A phenylalanine sits on a β-strand of the target, Membrane-associated initiation of head vertex, with other hydrophobic side chains beside it and acidic ones farther out. The binder set against this surface is a nanobody of 113 residues. Nothing here has been made or assayed, so structures and outcomes alike are computed.

Target sequence: MKITTEQALIDKGREILESHLEDIQRTPGYLGWRIQEAVDFLPRKNKEIEVRSLFLLVKVDGDAIYKDVASHIEQIEEKAYKEFADLVVEHNIEGKVNIFILMDFEES

Starting nanobody: QVQLQESGGGLVQPGGSLRLSCAASGTISINSAMGWYRQAPGKERELVASIVGRSHIDYAESVEGRFTISRDNVKNTLYLQMNSLKPEDTAMYYCRDIITESWGQGTQVTVSS

A model of the two together, with the target as the first chain:
Amino acid sequence: MKITTEQALIDKGREILESHLEDIQRTPGYLGWRIQEAVDFLPRKNKEIEVRSLFLLVKVDGDAIYKDVASHIEQIEEKAYKEFADLVVEHNIEGKVNIFILMDFEES
Amino acid sequence: QVQLQESGGGLVQPGGSLRLSCAASGTISINSAMGWYRQAPGKERELVASIVGRSHIDYAESVEGRFTISRDNVKNTLYLQMNSLKPEDTAMYYCRDIITESWGQGTQVTVSS
Repeated sequence: MKITTEQALIDKGREILESHLEDIQRTPGYLGWRIQEAVDFLPRKNKEIEVRSLFLLVKVDGDAIYKDVASHIEQIEEKAYKEFADLVVEHNIEGKVNIFILMDFEES
Repeated sequence: QVQLQESGGGLVQPGGSLRLSCAASGTISINSAMGWYRQAPGKERELVASIVGRSHIDYAESVEGRFTISRDNVKNTLYLQMNSLKPEDTAMYYCRDIITESWGQGTQVTVSS
């Protein structure tokens, strides 16, 4: 795939995150998911660069056992993070786009 | 919206240490993607350290080896341990929830003899 813009990096990151949804749905205490984009700025020599992150937030029952949920989610996140990094390395040298999968325990 | 409250700033001598805390209120998971930022007089706000999930920790080069970011998921609190402080570390320090893009009010750190 040809990745030539920041939006193309975002689109690819979303594709990779969504490719793991079947495994995500097997999370102990799974209640749902959503993707949230967030923006930060990092200093680079004479300017700041915009850093955009996609967070796949996995909603989990507040009573689920943290260790079981964390073990499951972290394995998936590690794979997705590496898949994205390997695929886009020549087009994302400054780390302008990142993807993550995180646990979002429901408050009780 | 998450409300963030920093504490632990103050006046300290060069070489000293401080521990900053950031307490979150509300329902937001402060523990998933958080950062510490600072702004010195006459300078732009800069990232000091960030922690995303359990394993994604980044530091600014200027503080690496001296500062440690951590969090307590039970207390919903973010920490910044600052050791070997230098006058150049003097700044207002801010806690940020990266996901919601929310900022705390800041706590002043002054390193001076």

Numbering runs sequentially along each chain, without an antibody scheme. Each variant is built on the working design, the best so far, and compared with it.

The first variant pairs Ala33Leu in CDR1 with Ile98Phe in CDR3. Both original residues rest against that phenylalanine, the target's Phe55. Bearing these mutations, the binder is predicted to bind much less strongly. No reliable pose emerges. Two larger side chains may crowd the same ring, though neither can be blamed alone.

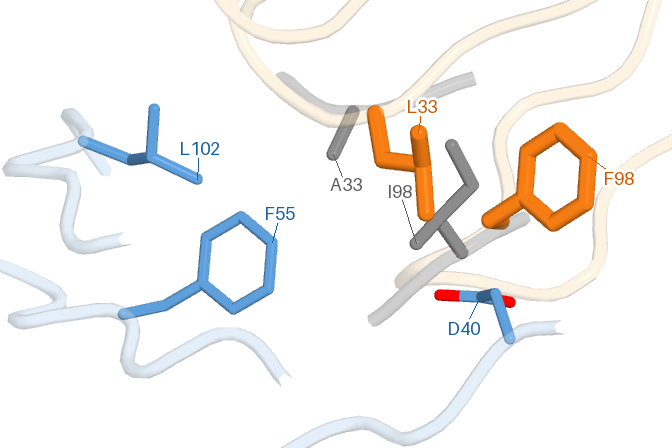
Ile98Phe and Ala33Leu near target Asp40, Phe55 and Leu102, with old side chains gray, new ones orange and target residues blue. In every panel, a dashed line is a polar contact in that particular model; only those that persist from model to model count as bonds in the text.

Val52Ile and Ser55Gly both fall in CDR2, where the valine lies against target Phe100 and Leu102 and the serine has no lasting partner. Modelled binding is essentially unaffected, and the starting design stays. Ile52 keeps Phe100 but loses Leu102, while the glycine remains free, so the extra methyl group appears to buy nothing here.

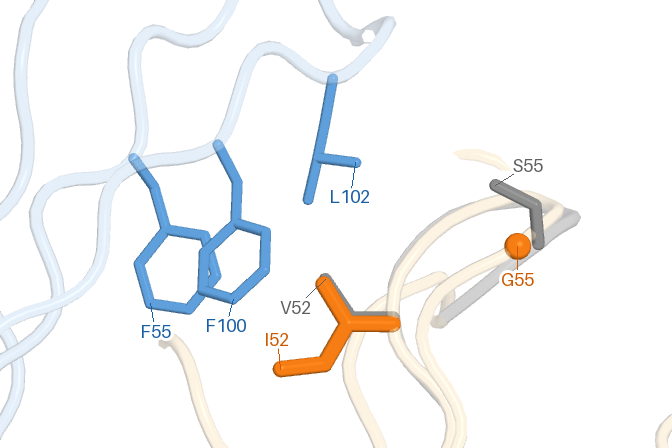
Val52Ile and Ser55Gly with target Phe55, Phe100 and Leu102.

Gly26Leu changes a CDR1 position with no steady contact, and Ile99Leu a CDR3 residue nestled against target Gln36, Phe55 and Leu57. With both in place, the binder is predicted to underperform the working design. Leu26 finds no partner. Leu99 keeps Phe55 and hydrogen-bonds to Gln36 through its backbone, but leaves Leu57, and the binder's His56 parts from target Glu77. Isoleucine's branching may fit this patch better.

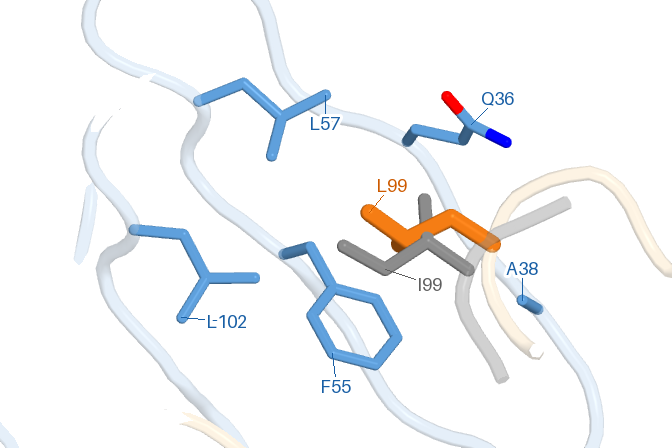
Ile99Leu with target Gln36, Ala38, Phe55, Leu57 and Leu102.

Next come His56Asn and Ile98Pro. The CDR2 histidine hydrogen-bonds to target Glu77 and leans on Tyr81 and Phe100, while the isoleucine covers target Phe55. The binder's computed hold loosens sharply, and it cannot be placed with confidence. Asparagine gives up a ring and proline restricts the CDR3 backbone, and either could be responsible.

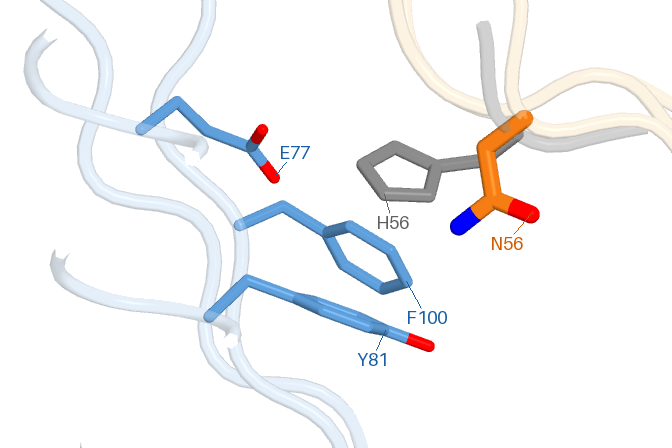
His56Asn, with the variant laid onto the earlier pose, beside target Glu77, Tyr81 and Phe100.

Arg54Gln replaces a CDR2 residue that forms a salt bridge with target Glu74, and Ile99Pro again alters the contact with target Gln36, Phe55 and Leu57. Predicted affinity goes down. Gln54 has no steady partner, Pro99 retains Phe55 and Leu57 but not Gln36, and the pose moves. The binder's framework picks up target Pro43 and Arg44, apparently too little to offset the lost charge pair and weakened CDR2 contacts.

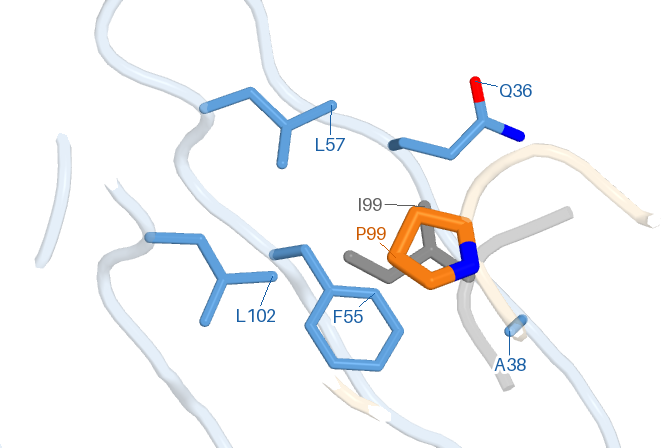
Ile99Pro with target Gln36, Ala38, Phe55, Leu57 and Leu102.

Glu101Leu stands alone. This CDR3 glutamate touches target Ala38 and hydrogen-bonds to the backbone of Val39. Bearing the leucine, the binder is expected to bind less strongly. Leu101 makes no lasting contact, and the binder's Ile98 comes away from target Phe55. A polar side chain probably suits this exposed stretch of backbone and helps seat the loop.

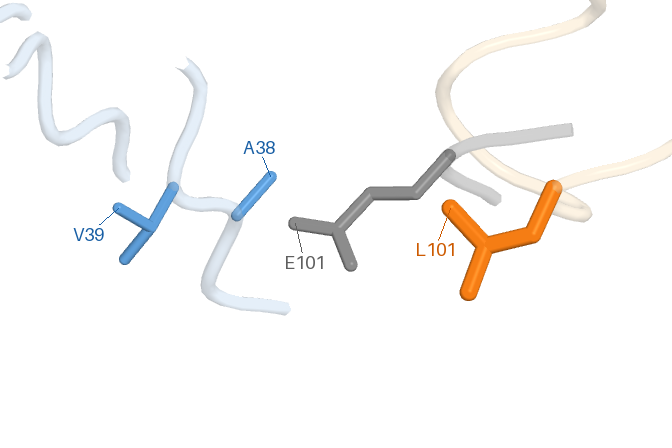
Glu101Leu with target Ala38 and Val39.

Arg96Asp reverses the charge of a CDR3 residue that pairs with target Asp40 and hydrogen-bonds to the Val39 backbone. Predicted binding suffers badly, with no dependable pose. The likely cause is that a salt bridge has given way to two carboxylates facing each other.

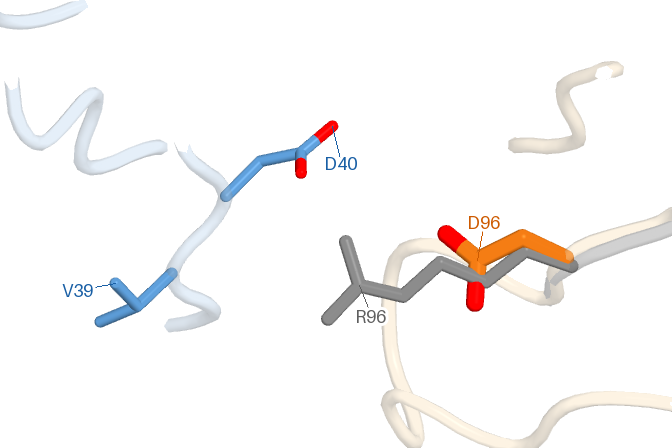
Arg96Asp, with the variant laid onto the earlier pose, beside target Val39 and Asp40.

His56Thr and Glu101Phe revisit two positions, the histidine against target Glu77, Tyr81 and Phe100, and the glutamate against target Ala38 and Val39. With these in place, the binder is predicted to fall far short of the working design. Its position on the target becomes uncertain. Losing the ring at 56 and the polar group at 101 could both contribute.

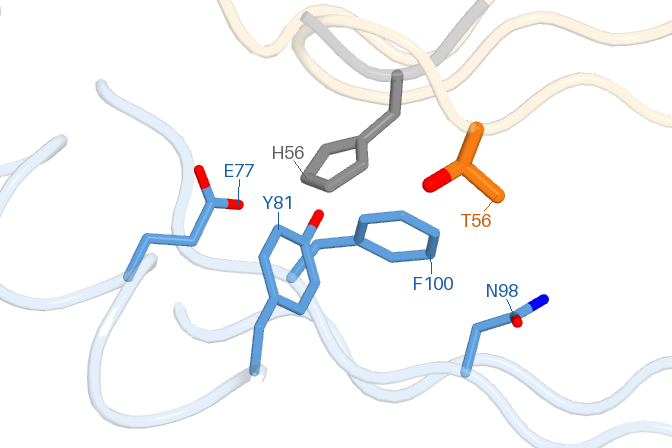
His56Thr with target Glu77, Tyr81, Asn98 and Phe100.

Ser32Tyr enlarges a CDR1 residue that only grazes target Leu102 and Met103, and Ile99Phe enlarges the one on target Gln36, Phe55 and Leu57. The modelled hold loosens greatly, and no convincing complex forms. There may be too little room for one or both aromatic rings against the strands.

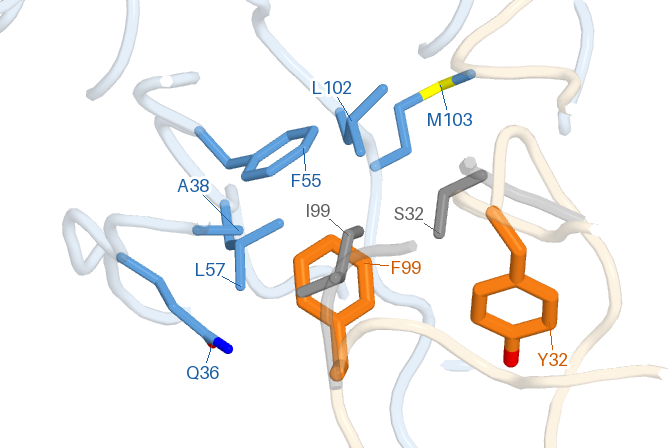
Ile99Phe and Ser32Tyr with target Gln36, Ala38, Phe55, Leu57, Leu102 and Met103.

Ile30Glu in CDR1 and Asp58Leu in CDR2 change residues with no steady hold on the target. Predicted affinity goes up, and this becomes the working design. In a shifted pose, Glu30 hydrogen-bonds to target Tyr66 and Leu58 settles on target Leu42. The binder's Asn31 also reaches target Met103, although Arg96 and Glu101 release the target's Val39 backbone. Each new side chain seems matched to its surroundings, a carboxylate to a hydroxyl and a leucine to a leucine, but the credit cannot be divided.

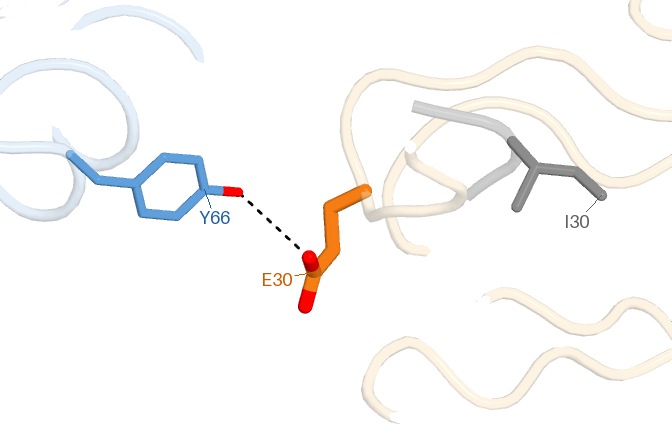
Ile30Glu beside target Tyr66, with the old binder laid onto the new pose.

Ser29Asp adds a charge at a CDR1 position that does not engage the target. Bearing it, the binder is predicted to bind more strongly, and the mutation is kept. Asp29 has no steady contact either. Elsewhere, the binder's Asn31 gains a hydrogen bond to the target's Met103 backbone, and His56 trades target Glu77 and Tyr81 for Asn98. An effect on loop shape is possible, but the contacts offer no direct explanation.

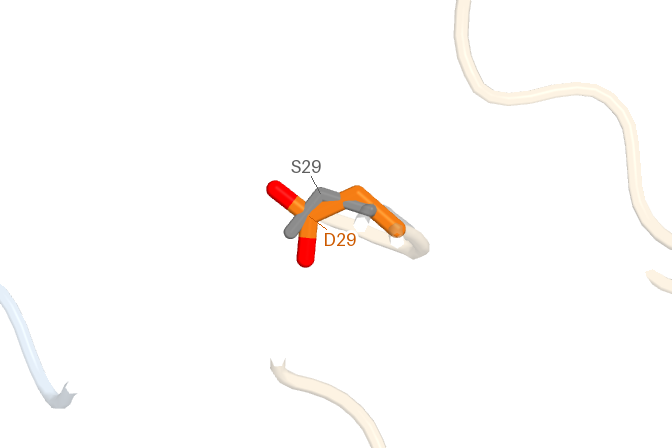
Ser29Asp, with no target residue close enough to draw.

Arg54His replaces an arginine that now lies along target Glu74 and forms its salt bridge with Glu77. Computed binding suffers. His54 holds neither glutamate, and the binder's hydrogen bonds from Glu30, Asn31 and His56 to target Tyr66, Met103 and Asn98 disappear. Histidine, shorter and mostly neutral, is presumably a poor partner for this acidic helix.

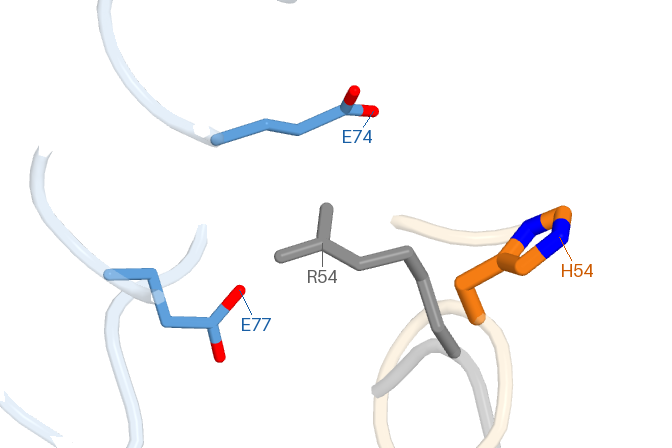
Arg54His with target Glu74 and Glu77.

Arg54Tyr changes the same glutamate-bound arginine, while Ile99Val trims a residue now touching target Phe55, Leu57 and Leu102, with a backbone hydrogen bond to Gln36. With both in place, the binder is predicted to underperform the working design by a wide margin. Tyr54 finds no partner, and Val99 keeps its contacts except Leu102. Lost charge and reduced hydrophobic cover may add together.

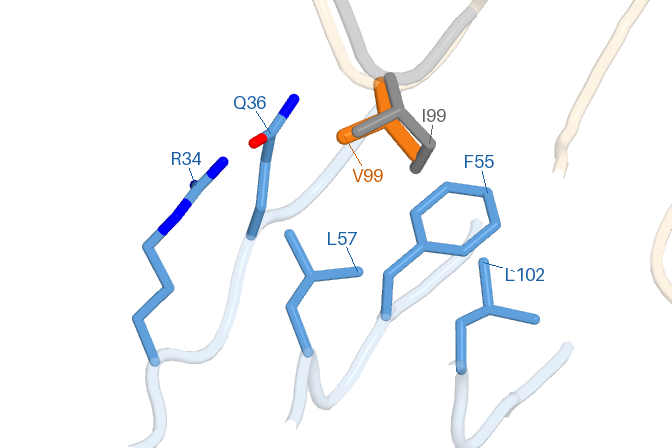
Ile99Val with target Arg34, Gln36, Phe55, Leu57 and Leu102.

Leu58Asp restores the original residue where the leucine now rests on target Val51, and Ile98Arg replaces the isoleucine on target Phe55. The predicted hold loosens markedly. Asp58 forms a salt bridge with target Lys96, and Arg98 forms one with target Asp40, along with hydrogen bonds to Ser53 and Gln36. Both hydrophobic contacts are gone, however, and the new polar ones probably fail to repay the cost of stripping water from charged groups.

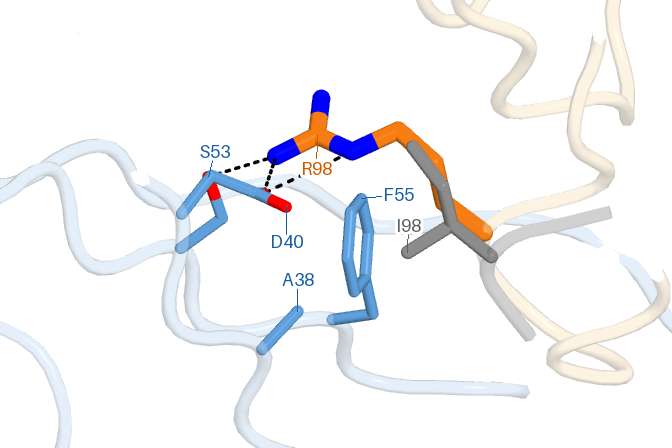
Ile98Arg with target Ala38, Asp40, Ser53 and Phe55.

Ile98Asp changes only the isoleucine lying on target Phe55. Predicted affinity drops steeply, and no trustworthy pose remains. A carboxylate is a poor cover for an aromatic ring and may also be repelled by target Asp40. Because it comes alone, this mutation is direct evidence that the position matters.

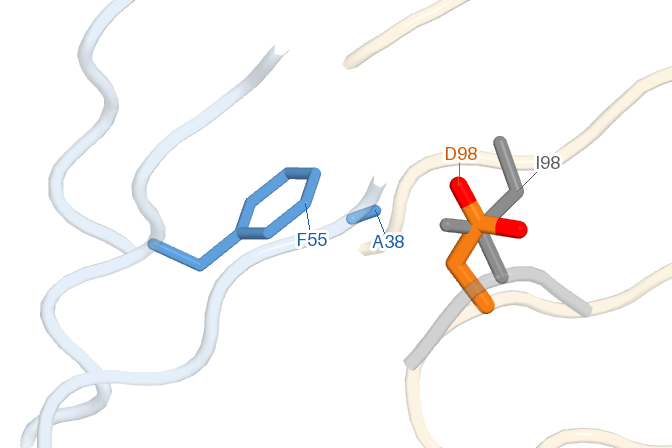
Ile98Asp, with the variant laid onto the earlier pose, beside target Ala38 and Phe55.

Val52Ile returns, this time with His56Phe. The valine now touches target Phe55 and Phe100, and the histidine lies on Phe100 and hydrogen-bonds to target Asn98. Bearing this pair, the binder is expected to bind more strongly, and both mutations join the working design. Ile52 keeps both rings, while Phe56 sits against Asn98 and Phe100 without the hydrogen bond. In the binder's framework, Glu61 engages target Pro43 and Lys45, and Glu64 pairs with target Arg44. A more hydrophobic ring plausibly suits Phe100. The earlier neutral pair containing Val52Ile hints that Phe56 matters more, but neither is isolated.

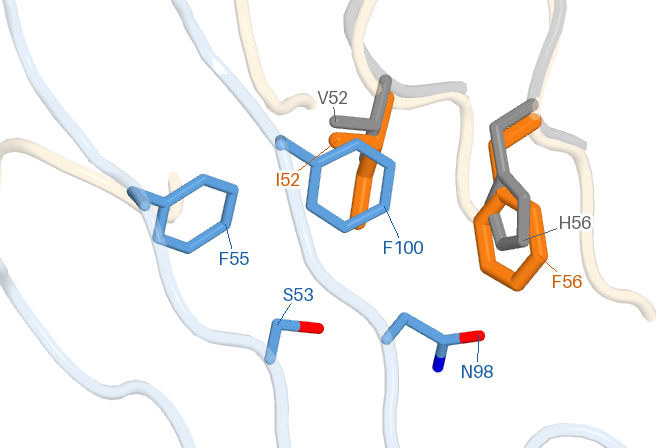
Val52Ile and His56Phe with target Ser53, Phe55, Asn98 and Phe100.

Thr100Ser removes a methyl group from a CDR3 residue with no lasting target contact. Modelled binding is about the same, so the threonine stays. Serine makes no contact either, as one might expect of a conservative change at an unengaged position.

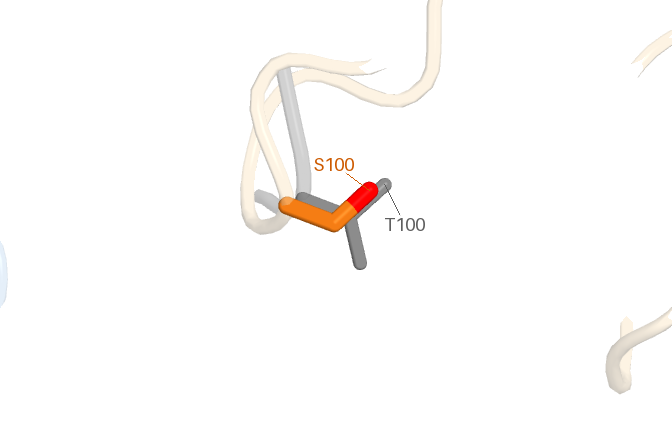
Thr100Ser, with no target residue close enough to draw.

Arg96Met with Ile98Arg moves a positive charge along CDR3, from the residue paired with target Asp40 to the one covering target Phe55. With these in place, the binder is predicted to underperform the working design. Met96 has no steady partner. Arg98 takes over Asp40 and hydrogen-bonds to target Gln36 and Val39, but no longer covers Phe55. Preserving the salt bridge seems insufficient when it costs that hydrophobic contact.

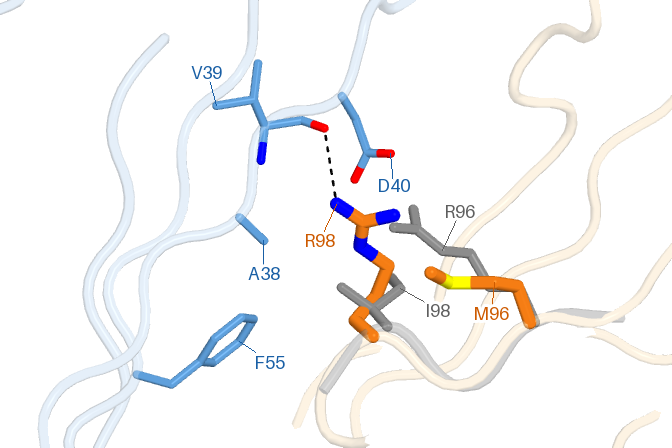
Ile98Arg and Arg96Met with target Ala38, Val39, Asp40 and Phe55.

The best design overall carries Ser29Asp, Ile30Glu, Val52Ile, His56Phe and Asp58Leu. It is predicted to bind far better than the starting nanobody, with a confidently modelled interface.

Final nanobody: QVQLQESGGGLVQPGGSLRLSCAASGTIDENSAMGWYRQAPGKERELVASIIGRSFILYAESVEGRFTISRDNVKNTLYLQMNSLKPEDTAMYYCRDIITESWGQGTQVTVSS

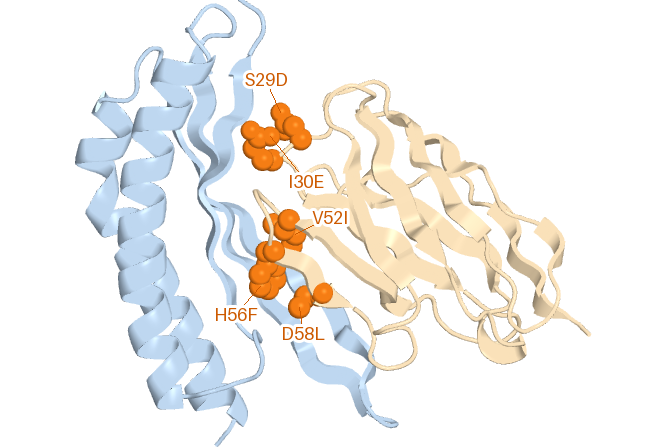
The final complex, with the target pale blue, the binder pale orange and side chains that differ from the start as orange spheres.

The predictions favor a hydrophobic center fitted around the target's Phe55, which the binder covers with Ala33, Ile52, Ile98 and Ile99. Compact aliphatic side chains appear to suit it. Every variant that replaces either CDR3 isoleucine fares worse, although only Ile98Asp does so without a second mutation. Alongside, the models favor an aromatic residue at binder position 56 against target Phe100, and a leucine at 58 near target Val51.

Around that center, they favor matched charges and hydrogen bonds. The binder's Arg96 and Tyr37 meet target Asp40, its Arg54 meets target Glu74, and its Glu30 and Asn31 meet target Tyr66. Framework Glu61 and Glu64 engage the target's Pro43 to Lys45 stretch. Aspartate at binder position 29 is favored for reasons the contacts leave open, and glutamate is the best of the residues tried at 101.

The predictions argue against a charge at binder position 98, an acid facing target Asp40, a hydrophobic replacement at 101, and giving up either Arg54 or Arg96. On the weaker evidence of paired mutations, they also discourage bulky rings or proline at 98 and 99, and small polar residues at 56. Extra salt bridges are not favored when they come at the price of hydrophobic cover.